Engineer: The target is Stage V sporulation protein S from Paenibacillus: MITICRISTHSNPVDAAQRIANVIRKCGVIELQAVGDNAISKAVKAVAIAQKSIVHNVDMVCTPSFMVADSKGDKVAGMKIVVENR

The starting binder is a nanobody, numbered sequentially along its chain: DVQLVESGGGLVQPGGSLRLSCAASGFTFSSYLMGWFRQAPGKEREFIGAITSSGDEEFYAVSEWGRFTISRDNSKNTLYLQMNSLRPEDTAVYYCAADKRDGLLPESDYDYWGQGTLVTVSS

Backbone model:
């Protein structure tokens, strides 16, 4: 089962990294979704923190891709990042 | 002392929408990650999604995602599940659950559970 995690502009990357790491440890994969530059930046920072500081001895691979999200009735560009251990 | 009480279940037509509520008491709601689960007849309980104590992150199971939205109102000690585009396969008892903020996975190992509310999707 793949868990989807929506990251907001107000997310704390350190806290998000811990939860991302927990999901990766249990499920092997998580999909992050973020809309807007600030949220995308926080998602990427959270992955980097999880890789180096929290999930040791796990080779994590991330695959970013564009996605379309709904915001206030309009379609807006967003980013999804599939993070998986190898 | 701890209570989680789901409400808003009922009979709905396919394609319809329903909003479930979970009223919490007996603990500091704003410090807990909250989750939604469901159990269809003859099936194992399945994770739907979770929301962090602040609401800053939302987690969803891949199945049926995109139709369901989790939210919370910490001032009212209430968790919500908005369900859209409902299908007969969504027929189940829906449970809310509470998890201490740190140390637990969004998908498992919740400390407190509600009694459930029945959602039936049928013509």
């Amino acid at each position: 089962m793949i868990t989807i995690c929506r990251i907001s502009t107000h997310s704390n990357p350190v806290d998000a990294a811990q939860r991302i790491a927990n999901v990766i440890r249990k499920c092997g994969v998580i999909e992050l979704q973020a809309v807007g530059d600030n949220a995308i930046s926080k998602a990427v920072k959270a992955v980097a923190i999880a890789q180096k500081s929290i999930v040791h001895n796990v080779d994590m691979v991330c695959t970013p891709s564009f996605m379309v999200a709904d915001s206030k009735g309009d379609k807006v560009a967003g980013m999804k990042i599939v993070v998986e251990n190898r | 002392d701890v209570q989680l009480v789901e409400s808003g279940g009922g009979l709905v037509q396919p394609g319809g929408s329903l909003r479930l509520s979970c009223a919490a008491s007996g603990f500091t709601f704003s410090s807990y990650l909250m989750g939604w689960f469901r159990q269809a007849p003859g099936k194992e309980r399945e994770f739907i999604g979770a929301i962090t104590s602040s609401g800053d992150e939302e987690f969803y199971a891949v199945s049926e995602w995109g139709r369901f939205t989790i939210s919370r109102d910490n001032s009212k000690n209430t968790l919500y599940l908005q369900m859209n585009s409902l299908r007969p396969e969504d027929t189940a008892v829906y449970y809310c659950a509470a998890d201490k903020r740190d140390g637990l996975l969004p998908e498992s190992d919740y400390d407190y559970w509600g009694q459930g509310t029945l959602v039936t999707v049928s013509s």

Analyst: All structures and outcomes here are computed predictions, with nothing measured in a lab.

Engineer: The first round swaps binder D to Y at position 56 and P to R at 106. D56 hydrogen-bonds through its backbone to target S8 and S11 and lies against H10, while P106 touches target V23. Does this variant enhance binding?

Analyst: Yes, predicted binding improves greatly, and both swaps carry forward. Y56 keeps the same contacts. R106 rests against target K26 despite their like charges, and K26 gains a salt bridge to binder D109 and a hydrogen bond to binder G103. The binder's CDR3 loop may settle better, but this round cannot credit either swap alone.

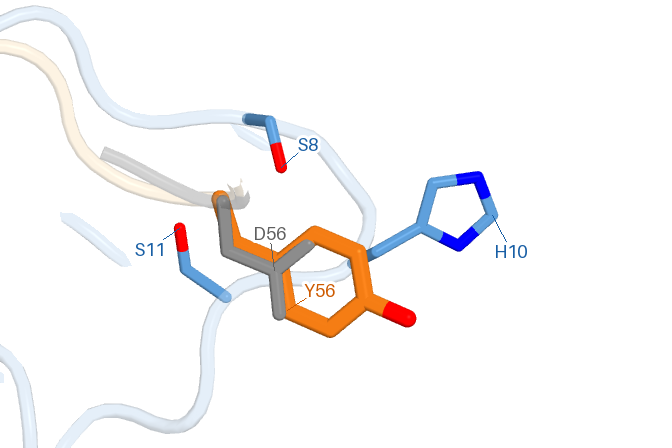
D to Y at 56, with the old side chain gray, the new one orange, and target S8, H10 and S11 blue. Here and below, any dashes link polar atoms that lie close in one sampled model; some don't hold up in repeat predictions, and the text doesn't count them.

Engineer: Next come E to F at 58 and F to L at 59. E58 has a backbone bond and a salt bridge with target R6, and F59 covers target T3, C5 and R19. How does recognition change?

Analyst: Predicted recognition worsens sharply, and no reliable bound structure emerges. The lost charge pair, the lost ring at 59, or both could be responsible.

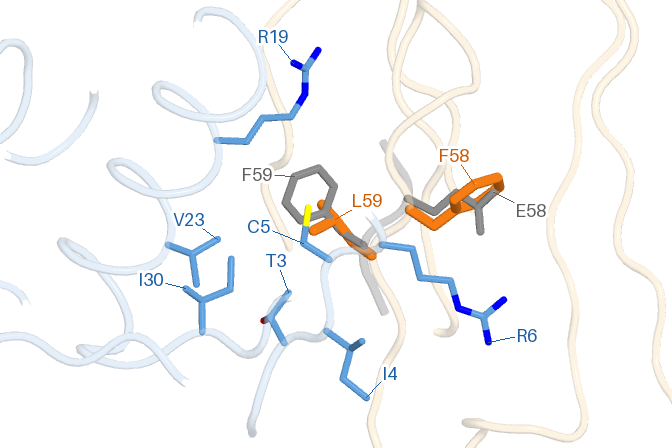
E to F at 58 and F to L at 59, near target T3, C5, R6 and R19.

Engineer: Take E to Y at 58, beside target R6, with D to L at 102. D102 forms a salt bridge with target R19 and a backbone hydrogen bond to N22. Is that an improvement on the best design so far?

Analyst: No, it's a large predicted step backward, with the binder's placement uncertain. Each swap removes an acid paired with a target arginine, a plausible cost.

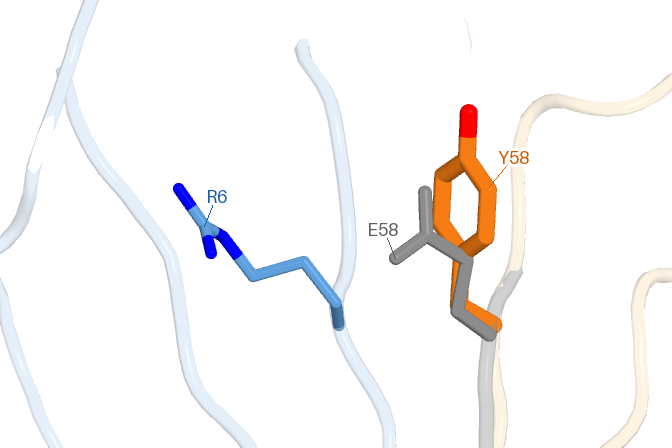
E to Y at 58, beside target R6.

Engineer: Binder L105 touches target V23 and K26. Would L to I at 105 compromise the hold?

Analyst: Unlikely; the modelled hold stays about the same, and leucine remains. I105 keeps only the V23 contact, so a similar hydrophobic side chain seems sufficient.

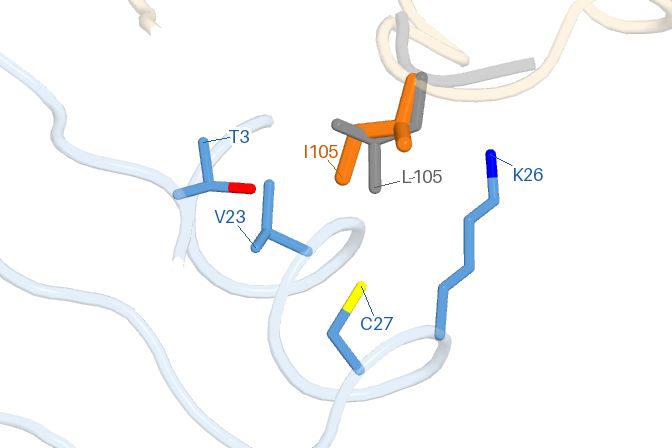
L to I at 105, near target V23 and K26.

Engineer: Should I expect a boost from M in place of F at 59, whose ring lies across target T3, C5 and R19?

Analyst: No, expect a steep decline, with no dependable pose. Methionine is hydrophobic but flexible, which suggests this patch needs the broad, rigid face of a ring.

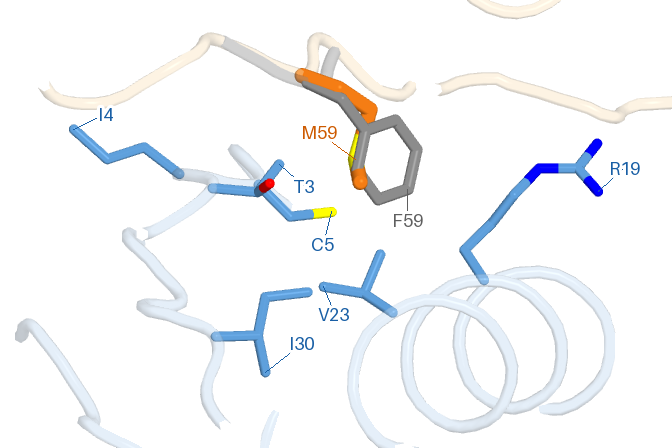
F to M at 59, near target T3, C5 and R19.

Engineer: Binder E57 hydrogen-bonds to target S11 and touches A16. Does E to F at 57 enhance binding?

Analyst: No, predicted binding falls greatly, and the binder cannot be placed reliably. Phenylalanine cannot make that hydrogen bond and may crowd the site.

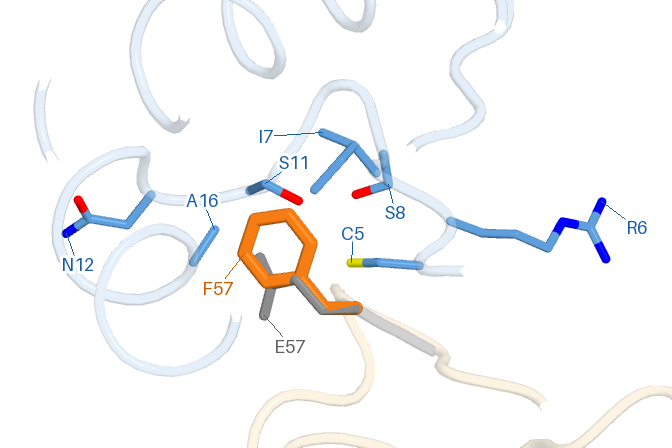
E to F at 57, laid onto the earlier design's pose, near target C5, S11 and A16.

Engineer: Binder S53 makes no consistent target contact. How does S to G at 53 alter recognition?

Analyst: Predicted recognition is essentially unchanged, so serine stays. Glycine makes no lasting contact either, suggesting that this side chain contributes little.

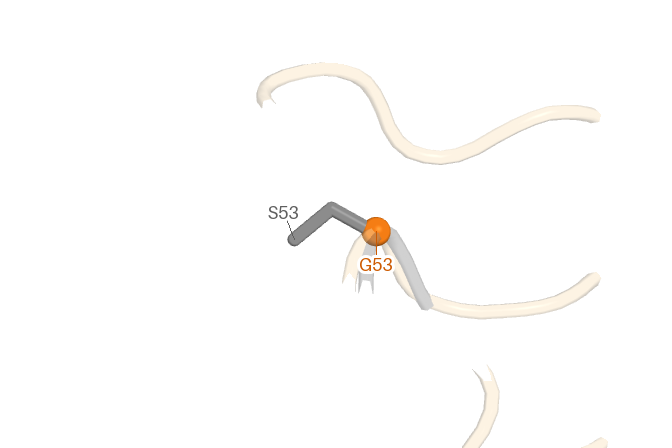
S to G at 53, with no target residue close enough to draw.

Engineer: Binder Y56 bonds through its backbone to target S8 and S11 and leans on H10 and S11. Is Y to Q at 56 an improvement?

Analyst: No, it's a predicted step backward. Q56 keeps those contacts and even adds a hydrogen bond to S8, so the contacts don't explain the loss.

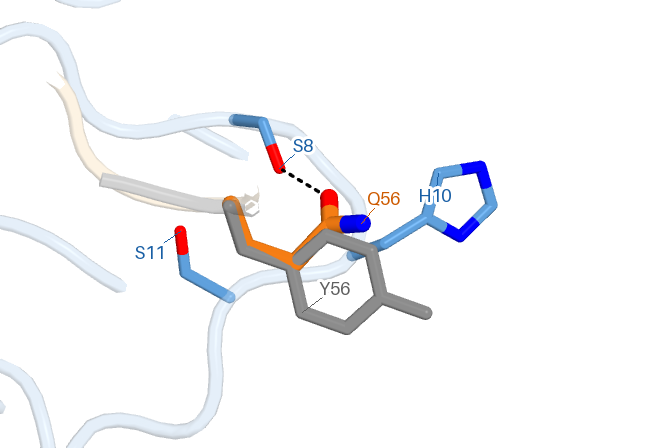
Y to Q at 56, near target S8, H10 and S11.

Engineer: Would returning Y to D at 56, against that same target loop, compromise the hold?

Analyst: Unlikely; the computed hold is about the same, and tyrosine stays. D56 makes the same contacts, while binder E57 trades target A16 for C5 and a salt bridge with R19. This variant differs from the start only by R106, so that swap appears to supply most of the first round's gain.

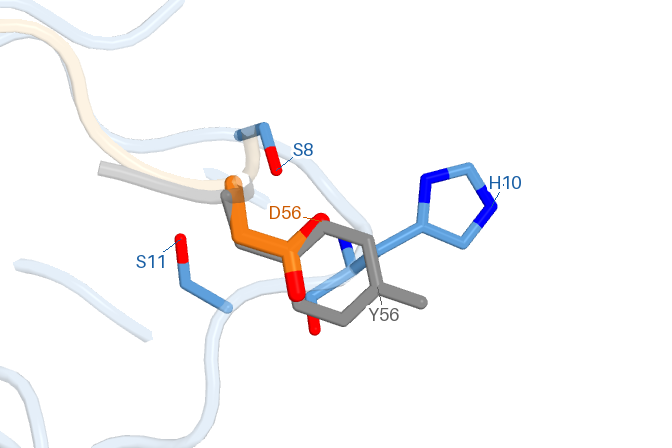
Y to D at 56, near target S8, H10 and S11.

Engineer: Now pair Y to S at 56, by target H10 and S11, with D to V at 102, the partner of target R19. Should I expect a boost?

Analyst: No, expect a decline. S56 loses the H10 contact, and V102 touches target Q18 but gives up the salt bridge. Both keep their backbone bonds, so either side-chain loss could matter, as could CDR3's reduced contact with target K26.

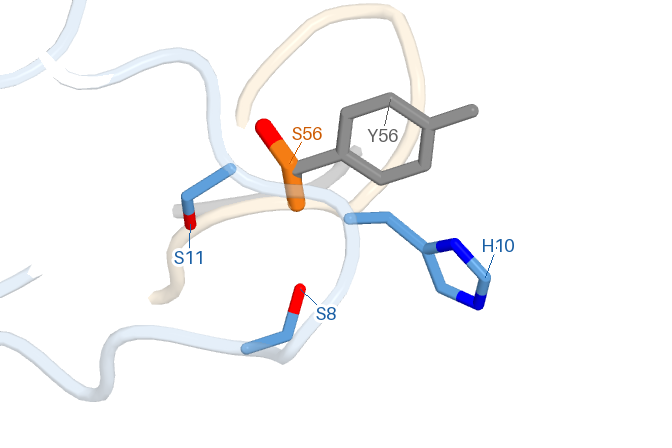
Y to S at 56, near target S8, H10 and S11.

Engineer: Binder R106 lies against target K26, positive beside positive. Does R to W at 106 enhance binding?

Analyst: No, it reduces predicted binding. W106 only grazes target C27. Arginine's long, flexible chain may fit along K26 in a way that outweighs the repulsion.

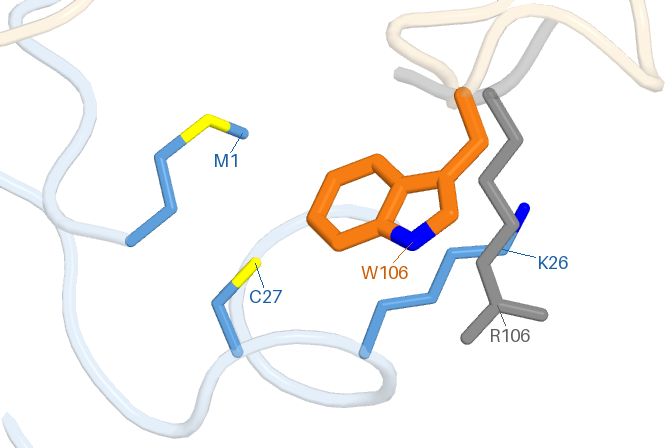
R to W at 106, near target M1, K26 and C27.

Engineer: Binder T52 touches target R19. How does T to S at 52 alter recognition?

Analyst: Predicted recognition improves, making this the best design so far. S52 still touches R19, and binder E57 gains a salt bridge to it, though binder Y56 loses a hydrogen bond to target S8. Removing a methyl group may give the charges room to pair.

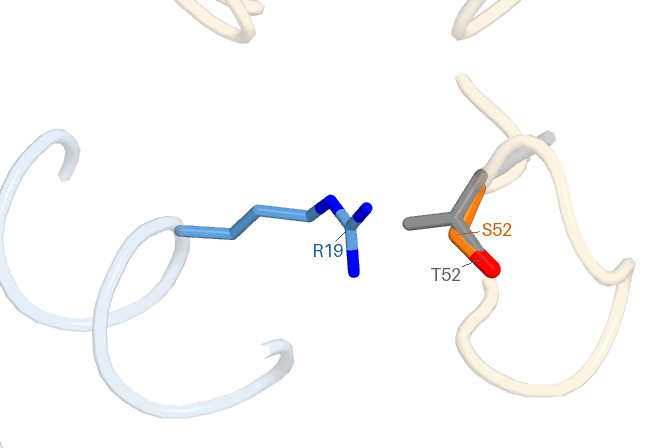
T to S at 52, beside target R19.

Engineer: With S52 in place, binder Y56 still meets target S8, H10 and S11. Is Y to D at 56 an improvement now?

Analyst: No, this time it's a predicted step backward, although D56 keeps those contacts. Earlier, aspartate came with a restored bridge from binder E57 to target R19. That bridge is now already present, so perhaps nothing offsets losing the ring.

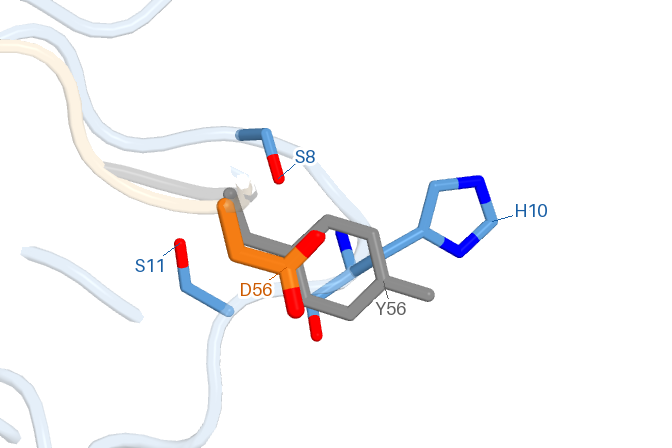
Y to D at 56, beside target S8, H10 and S11.

Engineer: Would S to L at 52, against target R19, plus Y to F at 56, against target S8, H10 and S11, compromise the hold?

Analyst: Yes, the predicted hold weakens severely. L52 also reaches target D15, F56 loses the backbone pairing with S8, and binder E57 loses its bonds to target S11 and R19. Leucine's bulk may displace the loop, though the two swaps aren't separated.

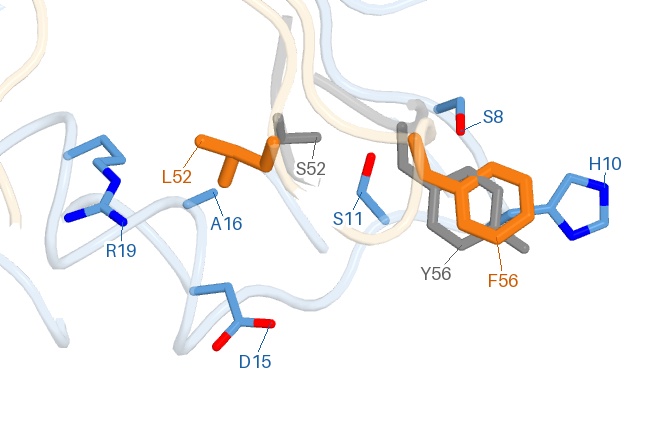
S to L at 52 and Y to F at 56, near target S8, H10, D15 and R19.

Engineer: Should I expect a boost from L to D at 105, where leucine rests on target V23 and K26?

Analyst: No, expect a large decline. D105 only brushes target M1, K26 and C27, and binder E57 and L104 lose contacts with target R19. A short, charged side chain probably suits the nonpolar V23 surface poorly, even with a lysine nearby.

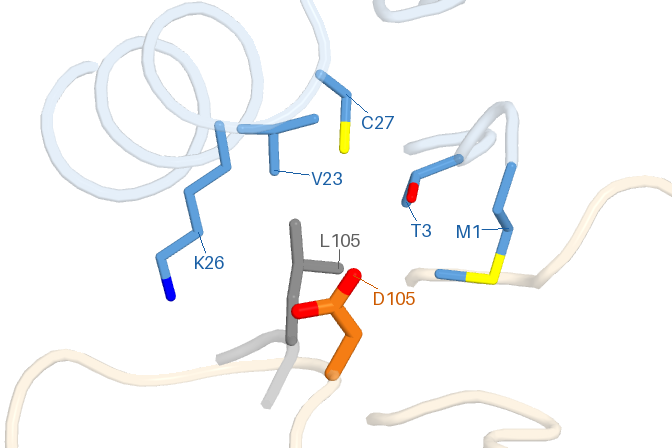
L to D at 105, near target M1, V23, K26 and C27.

Engineer: Binder L104 sits against target R19. Does L to W at 104 enhance binding?

Analyst: No, it greatly reduces predicted binding. W104 finds no stable contact, perhaps because it is too large for the space beside R19.

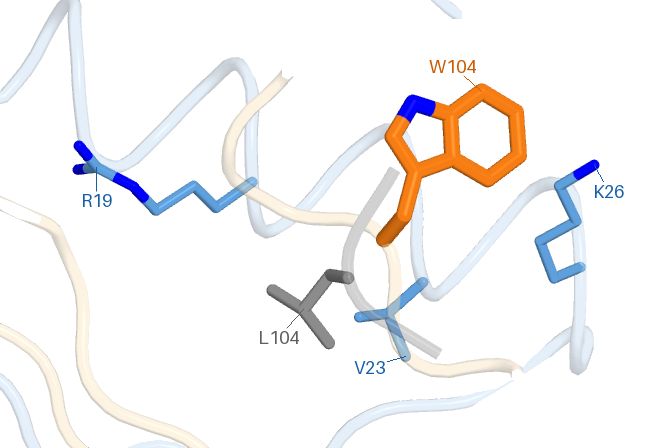
L to W at 104, near target R19, V23 and K26.

Engineer: Consider Y to N at 56 and E to Y at 57. Y56 meets target S8, H10 and S11, and E57 engages target S11, A16 and R19. How does recognition change?

Analyst: Predicted recognition worsens greatly, leaving no trustworthy pose. That echoes the earlier aromatic swap at 57, although N56 may contribute.

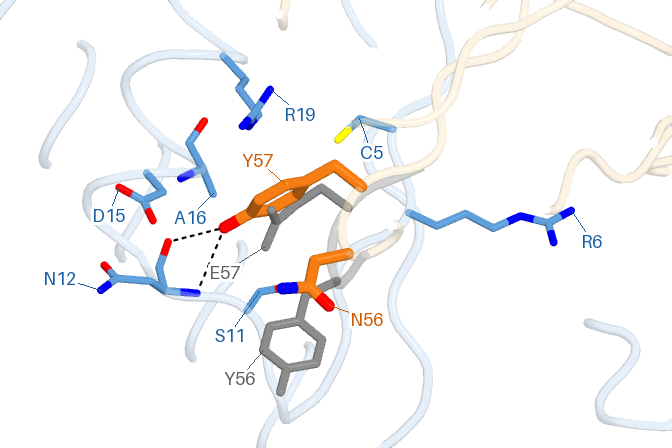
Y to N at 56 and E to Y at 57, near target S11, A16 and R19.

Engineer: Is L to I at 104, where leucine touches target R19, an improvement on the best design so far?

Analyst: Yes, it's a predicted improvement, and it is kept. I104 still touches R19, while binder E57 gains contact with target C5 and binder E58 with target R6. Branching nearer the backbone may seat the loop better without adding bulk.

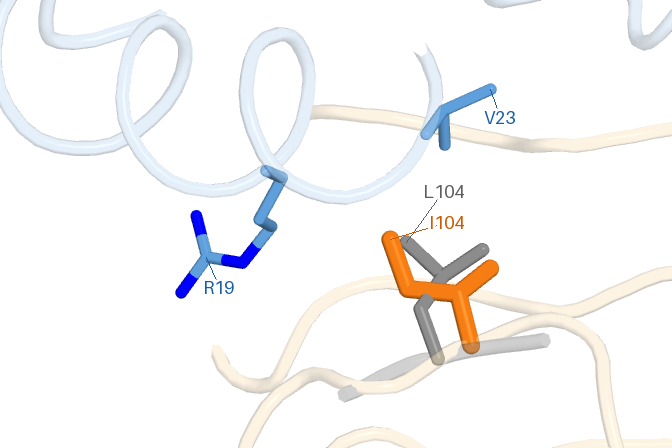
L to I at 104, near target R19 and V23.

Engineer: Which design is best overall?

Analyst: The one carrying S52, Y56, I104 and R106, predicted to bind far better than the start: DVQLVESGGGLVQPGGSLRLSCAASGFTFSSYLMGWFRQAPGKEREFIGAISSSGYEEFYAVSEWGRFTISRDNSKNTLYLQMNSLRPEDTAVYYCAADKRDGILRESDYDYWGQGTLVTVSS

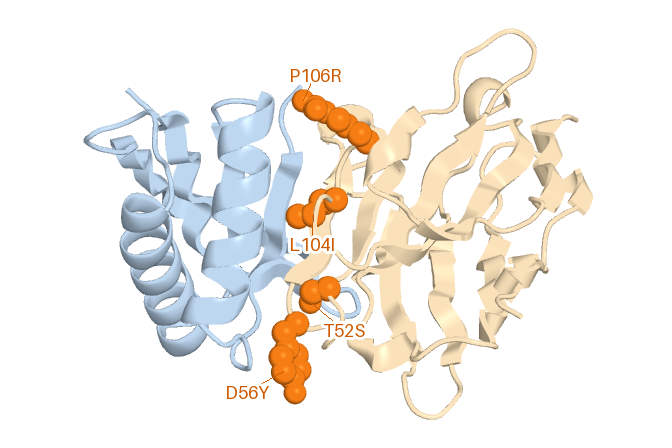
The whole final complex, with the target pale blue, the binder pale orange, and side chains that differ from the start as orange spheres.

Engineer: What does this target want from a binder?

Analyst: The predictions favor backbone pairing from binder positions 56, 58, 60 and 62 to target S8, R6, I4 and I2, supported by a phenylalanine ring at 59. Acids at binder 57, 58 and 102 meet target R19 and R6, though only 57 was changed alone. Beside R19, they favor a small serine at binder 52 and isoleucine at 104. Near target V23 and K26, they favor leucine or isoleucine at binder 105 and arginine at 106. Tyrosine at 56 beats aspartate once S52 is present.

They disfavor aromatics at 57, leucine or methionine at 59 (with methionine the only one tested alone), tryptophan at 104 or 106, and aspartate at 105.